# Fitting a nanobody to an acidic, aromatic surface of a DUF2004 protein

A surface that mixes aromatic rings with carboxylates poses an awkward chemical problem: the rings benefit from burial, while the acids resist losing water unless they gain a polar partner. The site addressed here, on a DUF2004 domain-containing protein from Clostridia, presented that mixture across helices and an adjoining strand.

Target sequence: MNITEILNILDENNLSEIEELRSEEDLLLVKFYFDFDEDVLNAAKAYANEESDYEFESIEWIKEYFIPYLYDFANDEVLSIIEEIVDELDVSGEIMAFQMDSNNSNYVQFMALFTNGLDDITIEEVVKDFI

Starting nanobody: QVQLQESGGGLVQAGESLRLSCAASGGTFTAYNMGWFRQAPGKEREFVASITAVFGRTYAMDFVKGRFTISRDNSKNTLYLQMNSLKPEDTAVYYCAAASPVGVYRSESAYAYWGQGTQVTVSS

Backbone model:
Amino acid sequence: MNITEILNILDENNLSEIEELRSEEDLLLVKFYFDFDEDVLNAAKAYANEESDYEFESIEWIKEYFIPYLYDFANDEVLSIIEEIVDELDVSGEIMAFQMDSNNSNYVQFMALFTNGLDDITIEEVVKDFI
Amino acid sequence: QVQLQESGGGLVQAGESLRLSCAASGGTFTAYNMGWFRQAPGKEREFVASITAVFGRTYAMDFVKGRFTISRDNSKNTLYLQMNSLKPEDTAVYYCAAASPVGVYRSESAYAYWGQGTQVTVSS
């Protein structure tokens, strides 16, 4: 499995603070962050304002509309990058997103598991050692 | 907080179709990623498909890919599973489940809220 090329693709797609947690011939577990830019944050605000009757920045506005938008955006973007790696390098890939800090909605932490020929290993099993 | 109620199960012949529904109440449906699971007699419950809260991105297991379609209608607080080309191997209790919006997961441990299930029986 070409670990160097996997890491290059992650870096080229603006994923930040990329850290190898476990690196073996046919298994890579990596941690990184997806950072929201201002355009995405404004889109999430617009969604929450348009889709809810809650007041701007109320608890319900944040928890039920604003934050779910940000998670969906981050997961969709990161999965698109993982699918590029899977297709180009002929590997298997899974992701796990982690809950944002209550006081910081500027990024989502991810772990990604890449494998080659390891059909019975899941990201949930591997991540247990690092959480 | 969210309560889930499945419906639309029943007895069908192989090759026929069924549409399952899951009505959500007691919470904000748009805040949850939703999934379908199934459990055949004597087997562990297994992931079938999921759909994300806001953008509606879908994921399905290979054994149902092309035959089952997950969808949601946020205006009706309802999750659907359209099941086509049913096989006897699809016989199971089908459960809808809700997870927090953090990520997309295939593991049942990520889903906090569950319906009671609806029986689907496919005869040959």

Structures and outcomes alike were computed, so every verdict reflects a predicted interface rather than a measured affinity. Numbering is sequential along each chain, with no antibody scheme applied.

In the starting model, the binder's CDR1 met target Glu64 and Tyr65. In CDR2, Val54 and Phe55 covered an aromatic patch, Thr52 hydrogen-bonded to target Asp72, and Arg57 paired with target Asp76 and Glu83. CDR3 reached target Tyr71, Phe98, Gln99 and Glu124. A script chose the mutations, applying each set to the working design, the best nanobody so far.

## Round 1: Phe55Asn

Once Phe55Asn was introduced, the predicted interaction weakened sharply, and the mutation was dropped. The phenyl ring had lain against target Tyr69, Asp72 and Phe73, with its backbone hydrogen-bonded to Asp72. The variant could not be placed reliably, probably because a small, polar amide cannot replace that broad aromatic face.

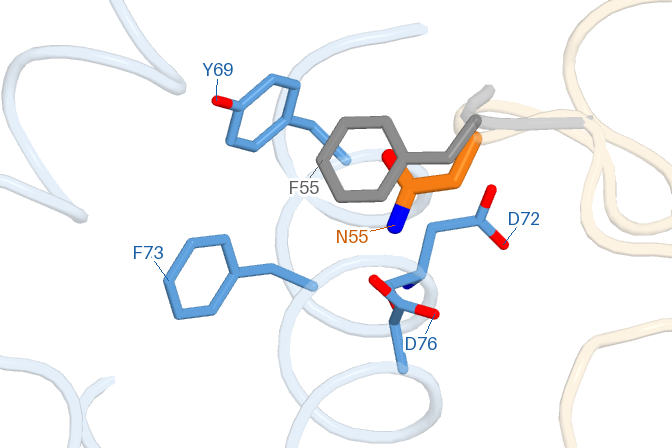
Phe55Asn overlaid on the earlier pose, with the old side chain gray, the new one orange, and target Tyr69, Asp72, Phe73 and Asp76 blue. These views use one predicted model apiece and draw its polar contacts as dashes; the discussion ignores those that don't recur across predictions.

## Round 2: Val102Ser

With Val102Ser included, the binder was predicted to fall far below the working design. Valine had touched target Tyr71, Phe98 and Gln99, whereas serine kept only Tyr71, and binder Ala31 also left target Glu64. A hydroxyl may be a poor match for these aromatic neighbors. Valine stayed.

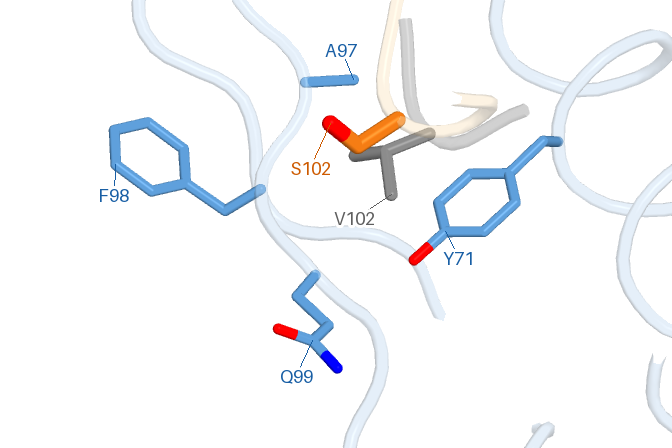
Val102Ser beside target Tyr71, Ala97, Phe98 and Gln99.

## Round 3: Thr30Ser

Once Thr30Ser was made, the modelled interaction remained about the same, and the mutation was not adopted. Threonine had only grazed target Tyr47, Glu64, Tyr65 and Pro68, and serine grazed just Tyr65, so the missing methyl group apparently mattered little. A new contact between binder Val104 and target Ile123 brought no evident benefit.

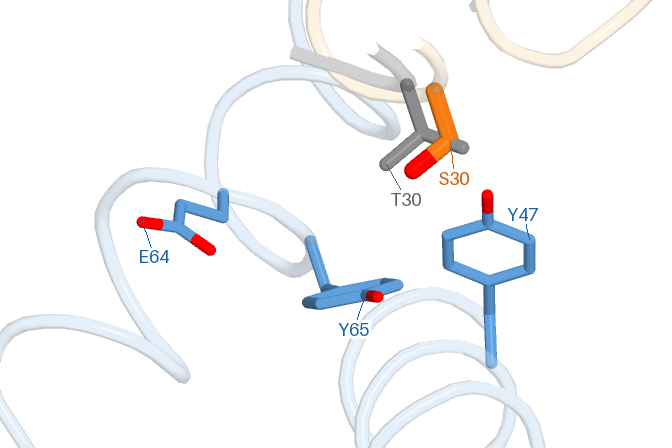
Thr30Ser near target Tyr47, Glu64 and Tyr65.

## Round 4: Val54Arg

Due to Val54Arg, the predicted interaction was severely undermined, and the variant was discarded. Valine had nestled among target Tyr47, Pro68, Tyr69 and Asp72, its backbone bonded to Asp72. No dependable binding geometry emerged with arginine. Despite the nearby acid, this niche probably lacked room for so long a side chain.

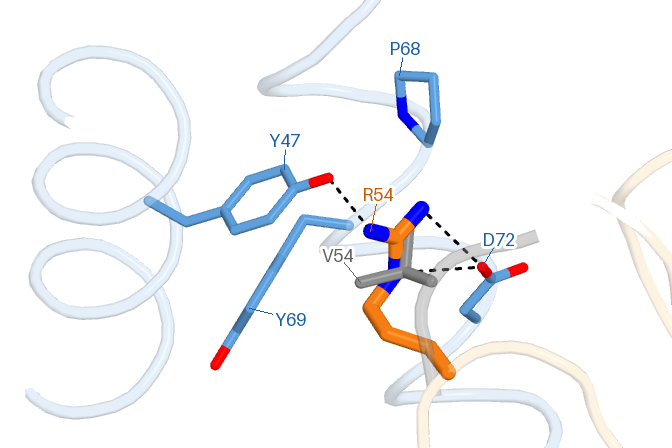
Val54Arg with target Tyr47, Pro68, Tyr69 and Asp72.

## Round 5: Val102Ala + Ser107Arg

Once Val102Ala + Ser107Arg was introduced, the computed interaction weakened, so the starting sequence stood. Alanine only brushed target Ala97, Phe98 and Gln99, giving up valine's closer packing. Arginine traded serine's contact with target Glu124 for a salt bridge to Glu94 and contact with Thr122.

Elsewhere, binder Ser109 gained a hydrogen bond to target Glu124, while binder Ala31 and Tyr59 lost target Glu64 and Leu79, respectively. The lost packing may have outweighed the polar gains, though neither mutation was isolated.

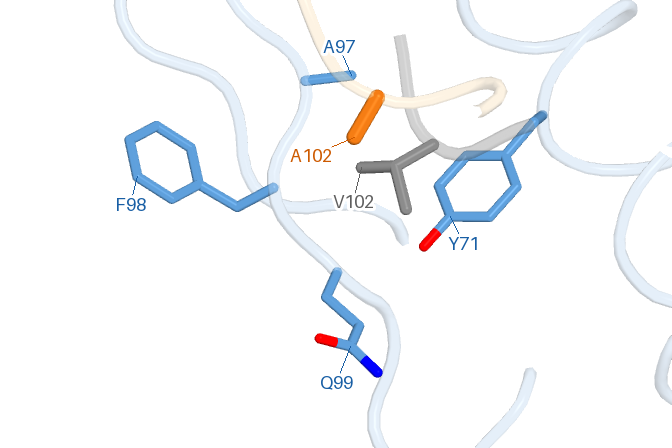
Val102Ala beside target Tyr71, Ala97, Phe98 and Gln99.

## Round 6: Ala53Leu + Val54Met + Gly103Trp

With Ala53Leu + Val54Met + Gly103Trp included, the binder was expected to underperform the working design badly, and none was kept. Binder Ala53 and Gly103 had lightly touched target Asp72 and Ala97, respectively, while Val54 occupied its tyrosine-lined niche. Enlarging all three left no trustworthy model of the complex. Crowding is plausible, but cannot be pinned on one position.

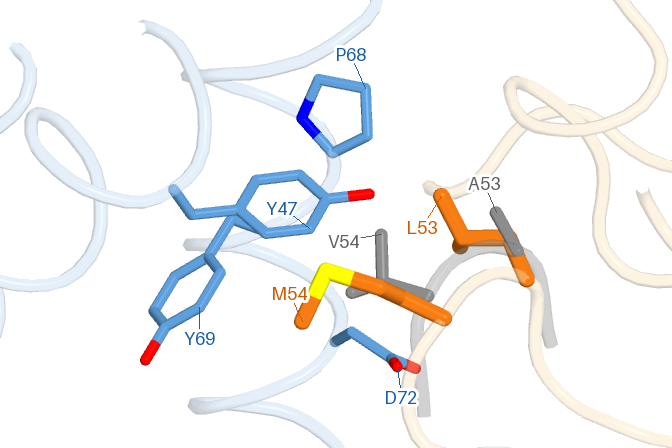
Val54Met and Ala53Leu with target Tyr47, Pro68, Tyr69 and Asp72.

## Round 7: Thr28Ile + Phe29Leu + Val102Ala

Once Thr28Ile + Phe29Leu + Val102Ala was made, the predicted interaction was strengthened, and this became the working design. Isoleucine gave up threonine's hydrogen bond to target Glu64 but still rested against Glu64 and Tyr65. Binder residue 29 made no consistent contact in either form, and Ala102 retained only target Phe98.

The contacts do not explain the gain. Since Val102Ala had also appeared in a losing pair, the CDR1 changes may have helped, perhaps through added nonpolar surface or altered loop shape.

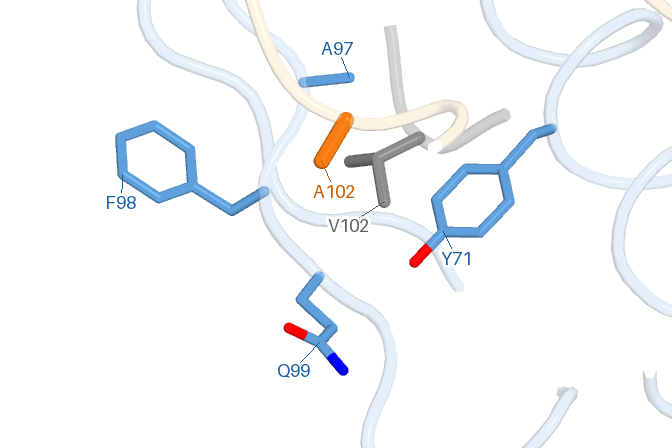
Val102Ala with target Tyr71, Ala97, Phe98 and Gln99.

## Round 8: Tyr105Ser + Ser107Arg

Due to Tyr105Ser + Ser107Arg, the modelled interaction was reinforced, and both were carried forward. Binder Ser107 had been hydrogen-bonded to target Glu124; arginine formed salt bridges with both Glu94 and Glu124 and lay against Thr122. Ser105 skimmed target Glu124, where tyrosine had made no lasting contact.

Binder Gly103 also gained a backbone hydrogen bond to target Asn75, and Val104 settled against target Asn75 and Leu79. Meanwhile, target Asp72 lost its bond to binder Thr52 and its packing with Val54, and binder Ala102 left target Phe98. A cation bridging two acids is an attractive explanation, although removing the tyrosine may also have let CDR3 resettle.

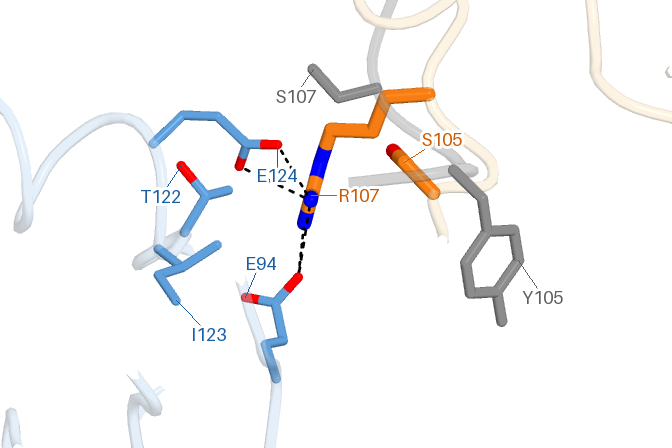
Ser107Arg and Tyr105Ser near target Glu94, Thr122, Ile123 and Glu124.

## Round 9: Gly103Glu

Once Gly103Glu was introduced, the predicted interaction strengthened, and the mutation joined the working design. The glutamate itself made no persistent contact. Instead, target Asn75 exchanged its bond to the Gly103 backbone for one to binder Ala102, and binder Val104 reached target Ile95. The benefit was probably indirect, with the loss of a flexible glycine favoring a better-fitting loop.

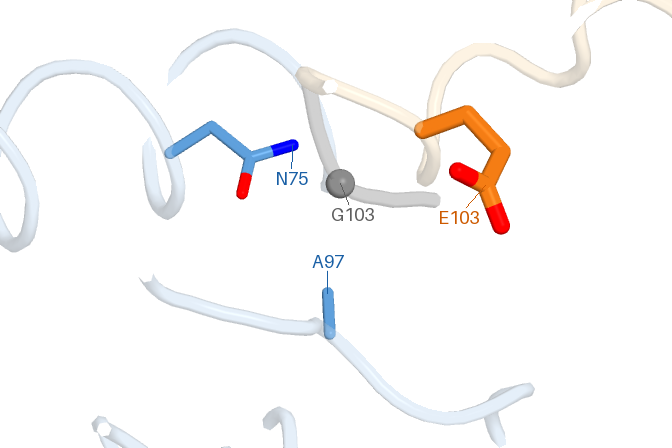
Gly103Glu with target Asn75 and Ala97.

## Round 10: Thr52Val + Phe55Trp

With Thr52Val + Phe55Trp included, the binder was predicted to trail far behind, and the pair was rejected. In the working design, binder Thr52 again showed its hydrogen bond to target Asp72. Valine, similar in shape but lacking the hydroxyl, scarcely met that acid. Tryptophan kept phenylalanine's contacts with target Tyr69 and Asp72 but lost Phe73. Either loss could have been costly.

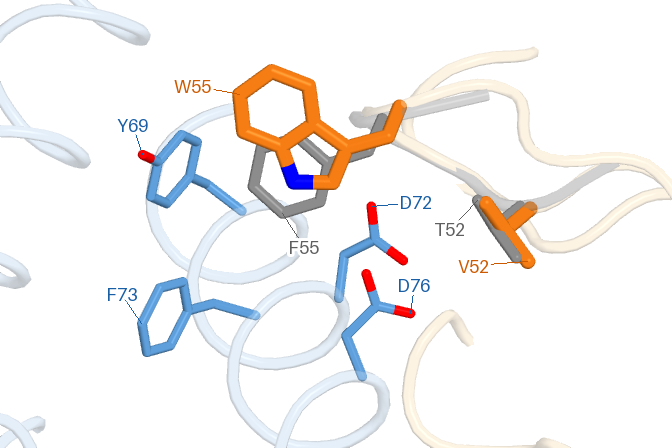
Phe55Trp and Thr52Val beside target Tyr69, Asp72, Phe73 and Asp76.

## Round 11: Thr52Gln + Phe55Leu

Once Thr52Gln + Phe55Leu was made, the computed interaction was greatly undermined, and neither was retained. The variant had no reliable placement, so its contacts are unknown. Glutamine may be too long to reproduce threonine's bond to target Asp72, and leucine lacks the flat ring that had met target Tyr69 and Phe73.

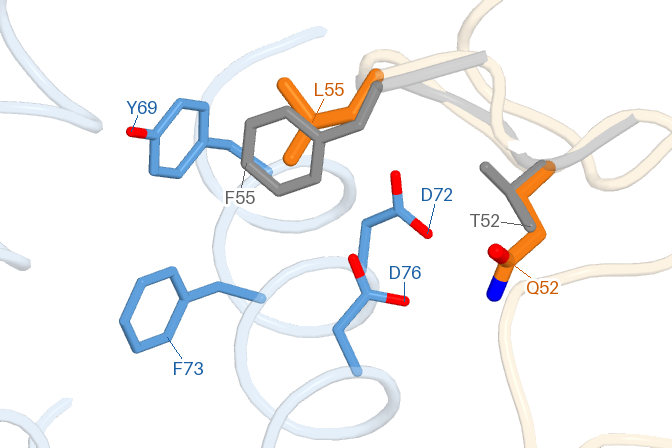
Phe55Leu and Thr52Gln overlaid on the earlier pose, with target Tyr69, Asp72, Phe73 and Asp76.

## Round 12: Ile28Leu + Arg57Lys + Arg107Gln

Due to Ile28Leu + Arg57Lys + Arg107Gln, the predicted interaction was weakened, and the working design stood. Leucine still touched target Glu64 and Tyr65, and lysine preserved the salt bridge to target Asp76. Neutral glutamine, however, lost arginine's hold on target Glu94, Glu124 and Thr122. That makes binder position 107 the likeliest cause, though it was not tested alone.

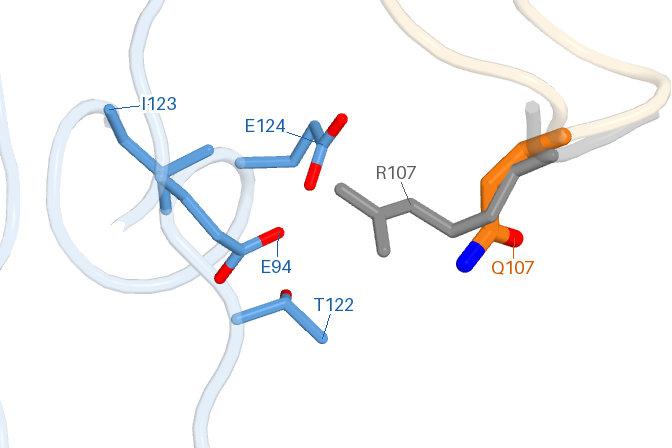
Arg107Gln near target Glu94, Thr122, Ile123 and Glu124.

## Round 13: Val104Gly

Once Val104Gly was introduced, the modelled interaction weakened drastically, so valine was retained. Its contacts with target Asn75, Leu79 and Ile95 vanished, as did the backbone bond from binder Ala102 to Asn75. A new bond between binder Ser109 and target Glu124 did not compensate. Valine probably both supplied hydrophobic packing and steadied the neighboring backbone.

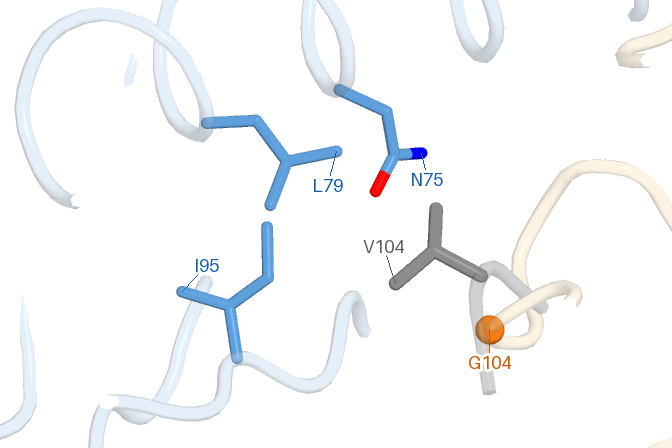
Val104Gly with target Asn75, Leu79 and Ile95.

## Round 14: Thr52Asn + Phe55Tyr + Arg57Asn

With Thr52Asn + Phe55Tyr + Arg57Asn included, the binder was expected to bind far less well, and the set was dropped. It altered the partners of target Asp72, Tyr69, Phe73 and Asp76 at once, and no credible arrangement of the complex resulted. Asparagine cannot replace arginine's charge, and the other two changes may have misplaced polar groups, but their shares cannot be separated.

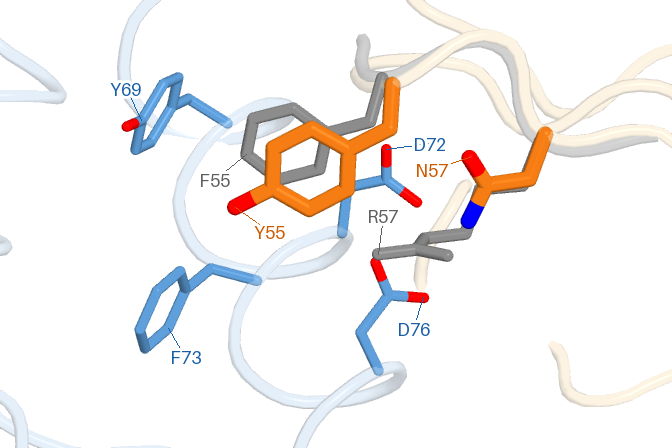
Phe55Tyr and Arg57Asn overlaid on the earlier pose, with target Tyr69, Asp72, Phe73 and Asp76.

## Round 15: Ala102Ser + Val104Tyr + Arg107Ser

Once Ala102Ser + Val104Tyr + Arg107Ser was made, the predicted interaction was heavily undermined, and the variant was set aside. Binder Ser102 touched target Tyr71 and Ala97 but lacked alanine's backbone bond to Asn75. Tyrosine kept target Asn75 and Leu79 but missed Ile95, while binder Ser107 lost both salt bridges and target Thr122. Several CDR3 attachments apparently loosened together.

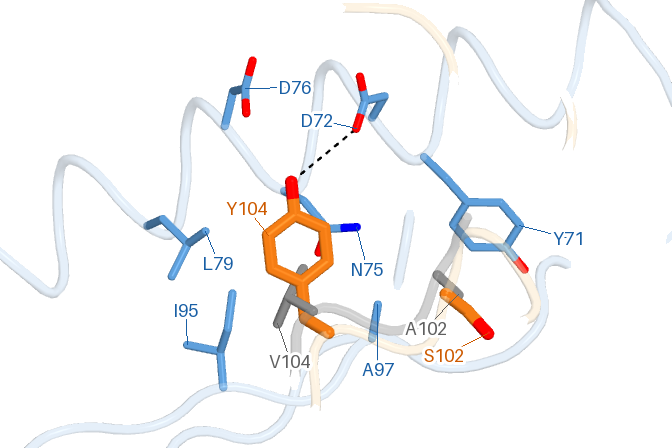
Val104Tyr and Ala102Ser with target Tyr71, Asp72, Asn75, Asp76, Leu79, Ile95 and Ala97.

## Round 16: Phe55Trp + Ala102Leu + Val104Tyr

Due to Phe55Trp + Ala102Leu + Val104Tyr, the computed interaction suffered greatly, and none was adopted. Tryptophan again missed target Phe73. Leucine met target Tyr71 and Ala97 without the backbone bond to Asn75, and tyrosine kept only target Leu79. Although binder Ala31 gained target Pro68, the larger side chains seemed to fit less closely than those they replaced.

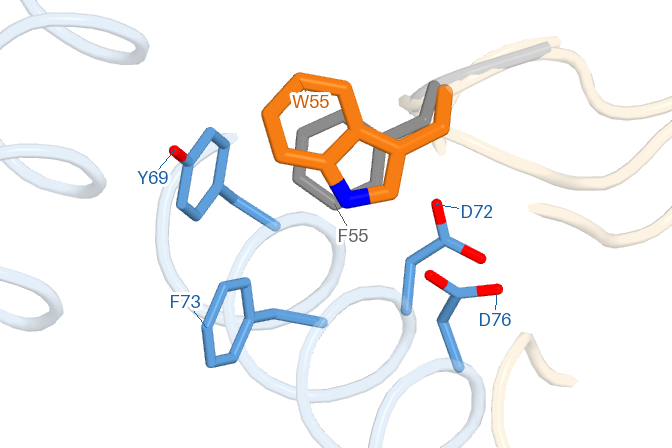
Phe55Trp beside target Tyr69, Asp72, Phe73 and Asp76.

## Round 17: Ile28Leu + Thr52Tyr + Arg107His

Once Ile28Leu + Thr52Tyr + Arg107His was introduced, the predicted interaction weakened sharply, leaving the working design unchanged. Leucine kept target Tyr65 but lost Glu64, and tyrosine touched target Leu79 instead of bonding to Asp72. Histidine, shorter than arginine and usually neutral, retained target Thr122 but neither salt bridge.

Binder Ser105 gained a bond to target Glu124, but binder Arg57 lost its packing against target Asp76, and Ala102 its bond to target Asn75. The damage was probably cumulative.

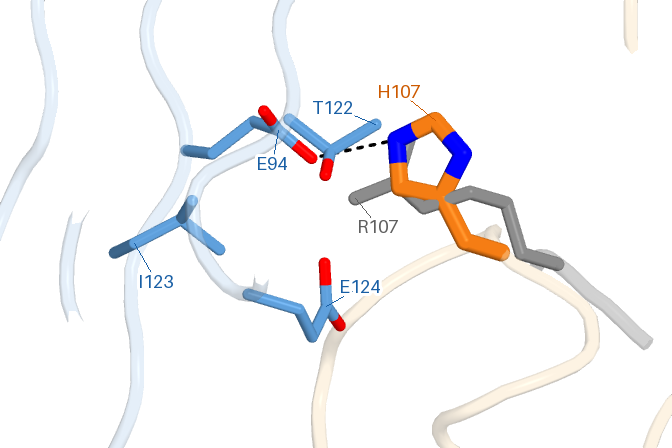
Arg107His near target Glu94, Thr122, Ile123 and Glu124.

## What the predictions favor

The best design overall was that of round 9, carrying Thr28Ile + Phe29Leu + Val102Ala + Gly103Glu + Tyr105Ser + Ser107Arg. Its interface was confidently modelled and predicted to be far better than the starting one.

Final nanobody: QVQLQESGGGLVQAGESLRLSCAASGGILTAYNMGWFRQAPGKEREFVASITAVFGRTYAMDFVKGRFTISRDNSKNTLYLQMNSLKPEDTAVYYCAAASPAEVSRRESAYAYWGQGTQVTVSS

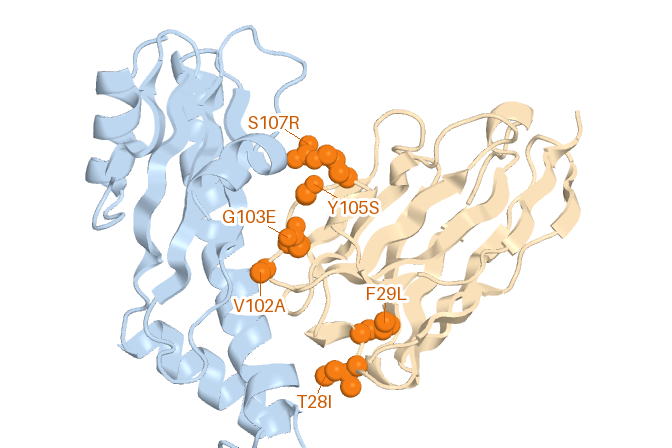
The whole final complex, with the target pale blue, the binder pale orange and side chains that differ from the start as orange spheres.

In CDR2, the predictions favor a compact hydrophobe, Val54, among target Tyr47, Pro68 and Tyr69, and a phenyl ring, Phe55, against target Tyr69 and Phe73. Beside these, they favor a short hydroxyl side chain at binder position 52 for target Asp72 and a cation at 57 for target Asp76, although both preferences rest on combined mutations.

In CDR3, they favor Val104 against target Leu79 and Ile95, Arg107 between target Glu94 and Glu124, and a backbone that can hydrogen-bond to target Asn75, achieved here with Pro101 and Ala102 followed by glutamate rather than glycine. In CDR1, nonpolar Ile28 was compatible with target Glu64 and Tyr65, though its own contribution remained unresolved.

The changes to avoid, by these predictions, are longer side chains at binder position 54, replacements for Phe55 or Thr52, glycine or a bulky ring at 104, and loss of the positive charge at 107.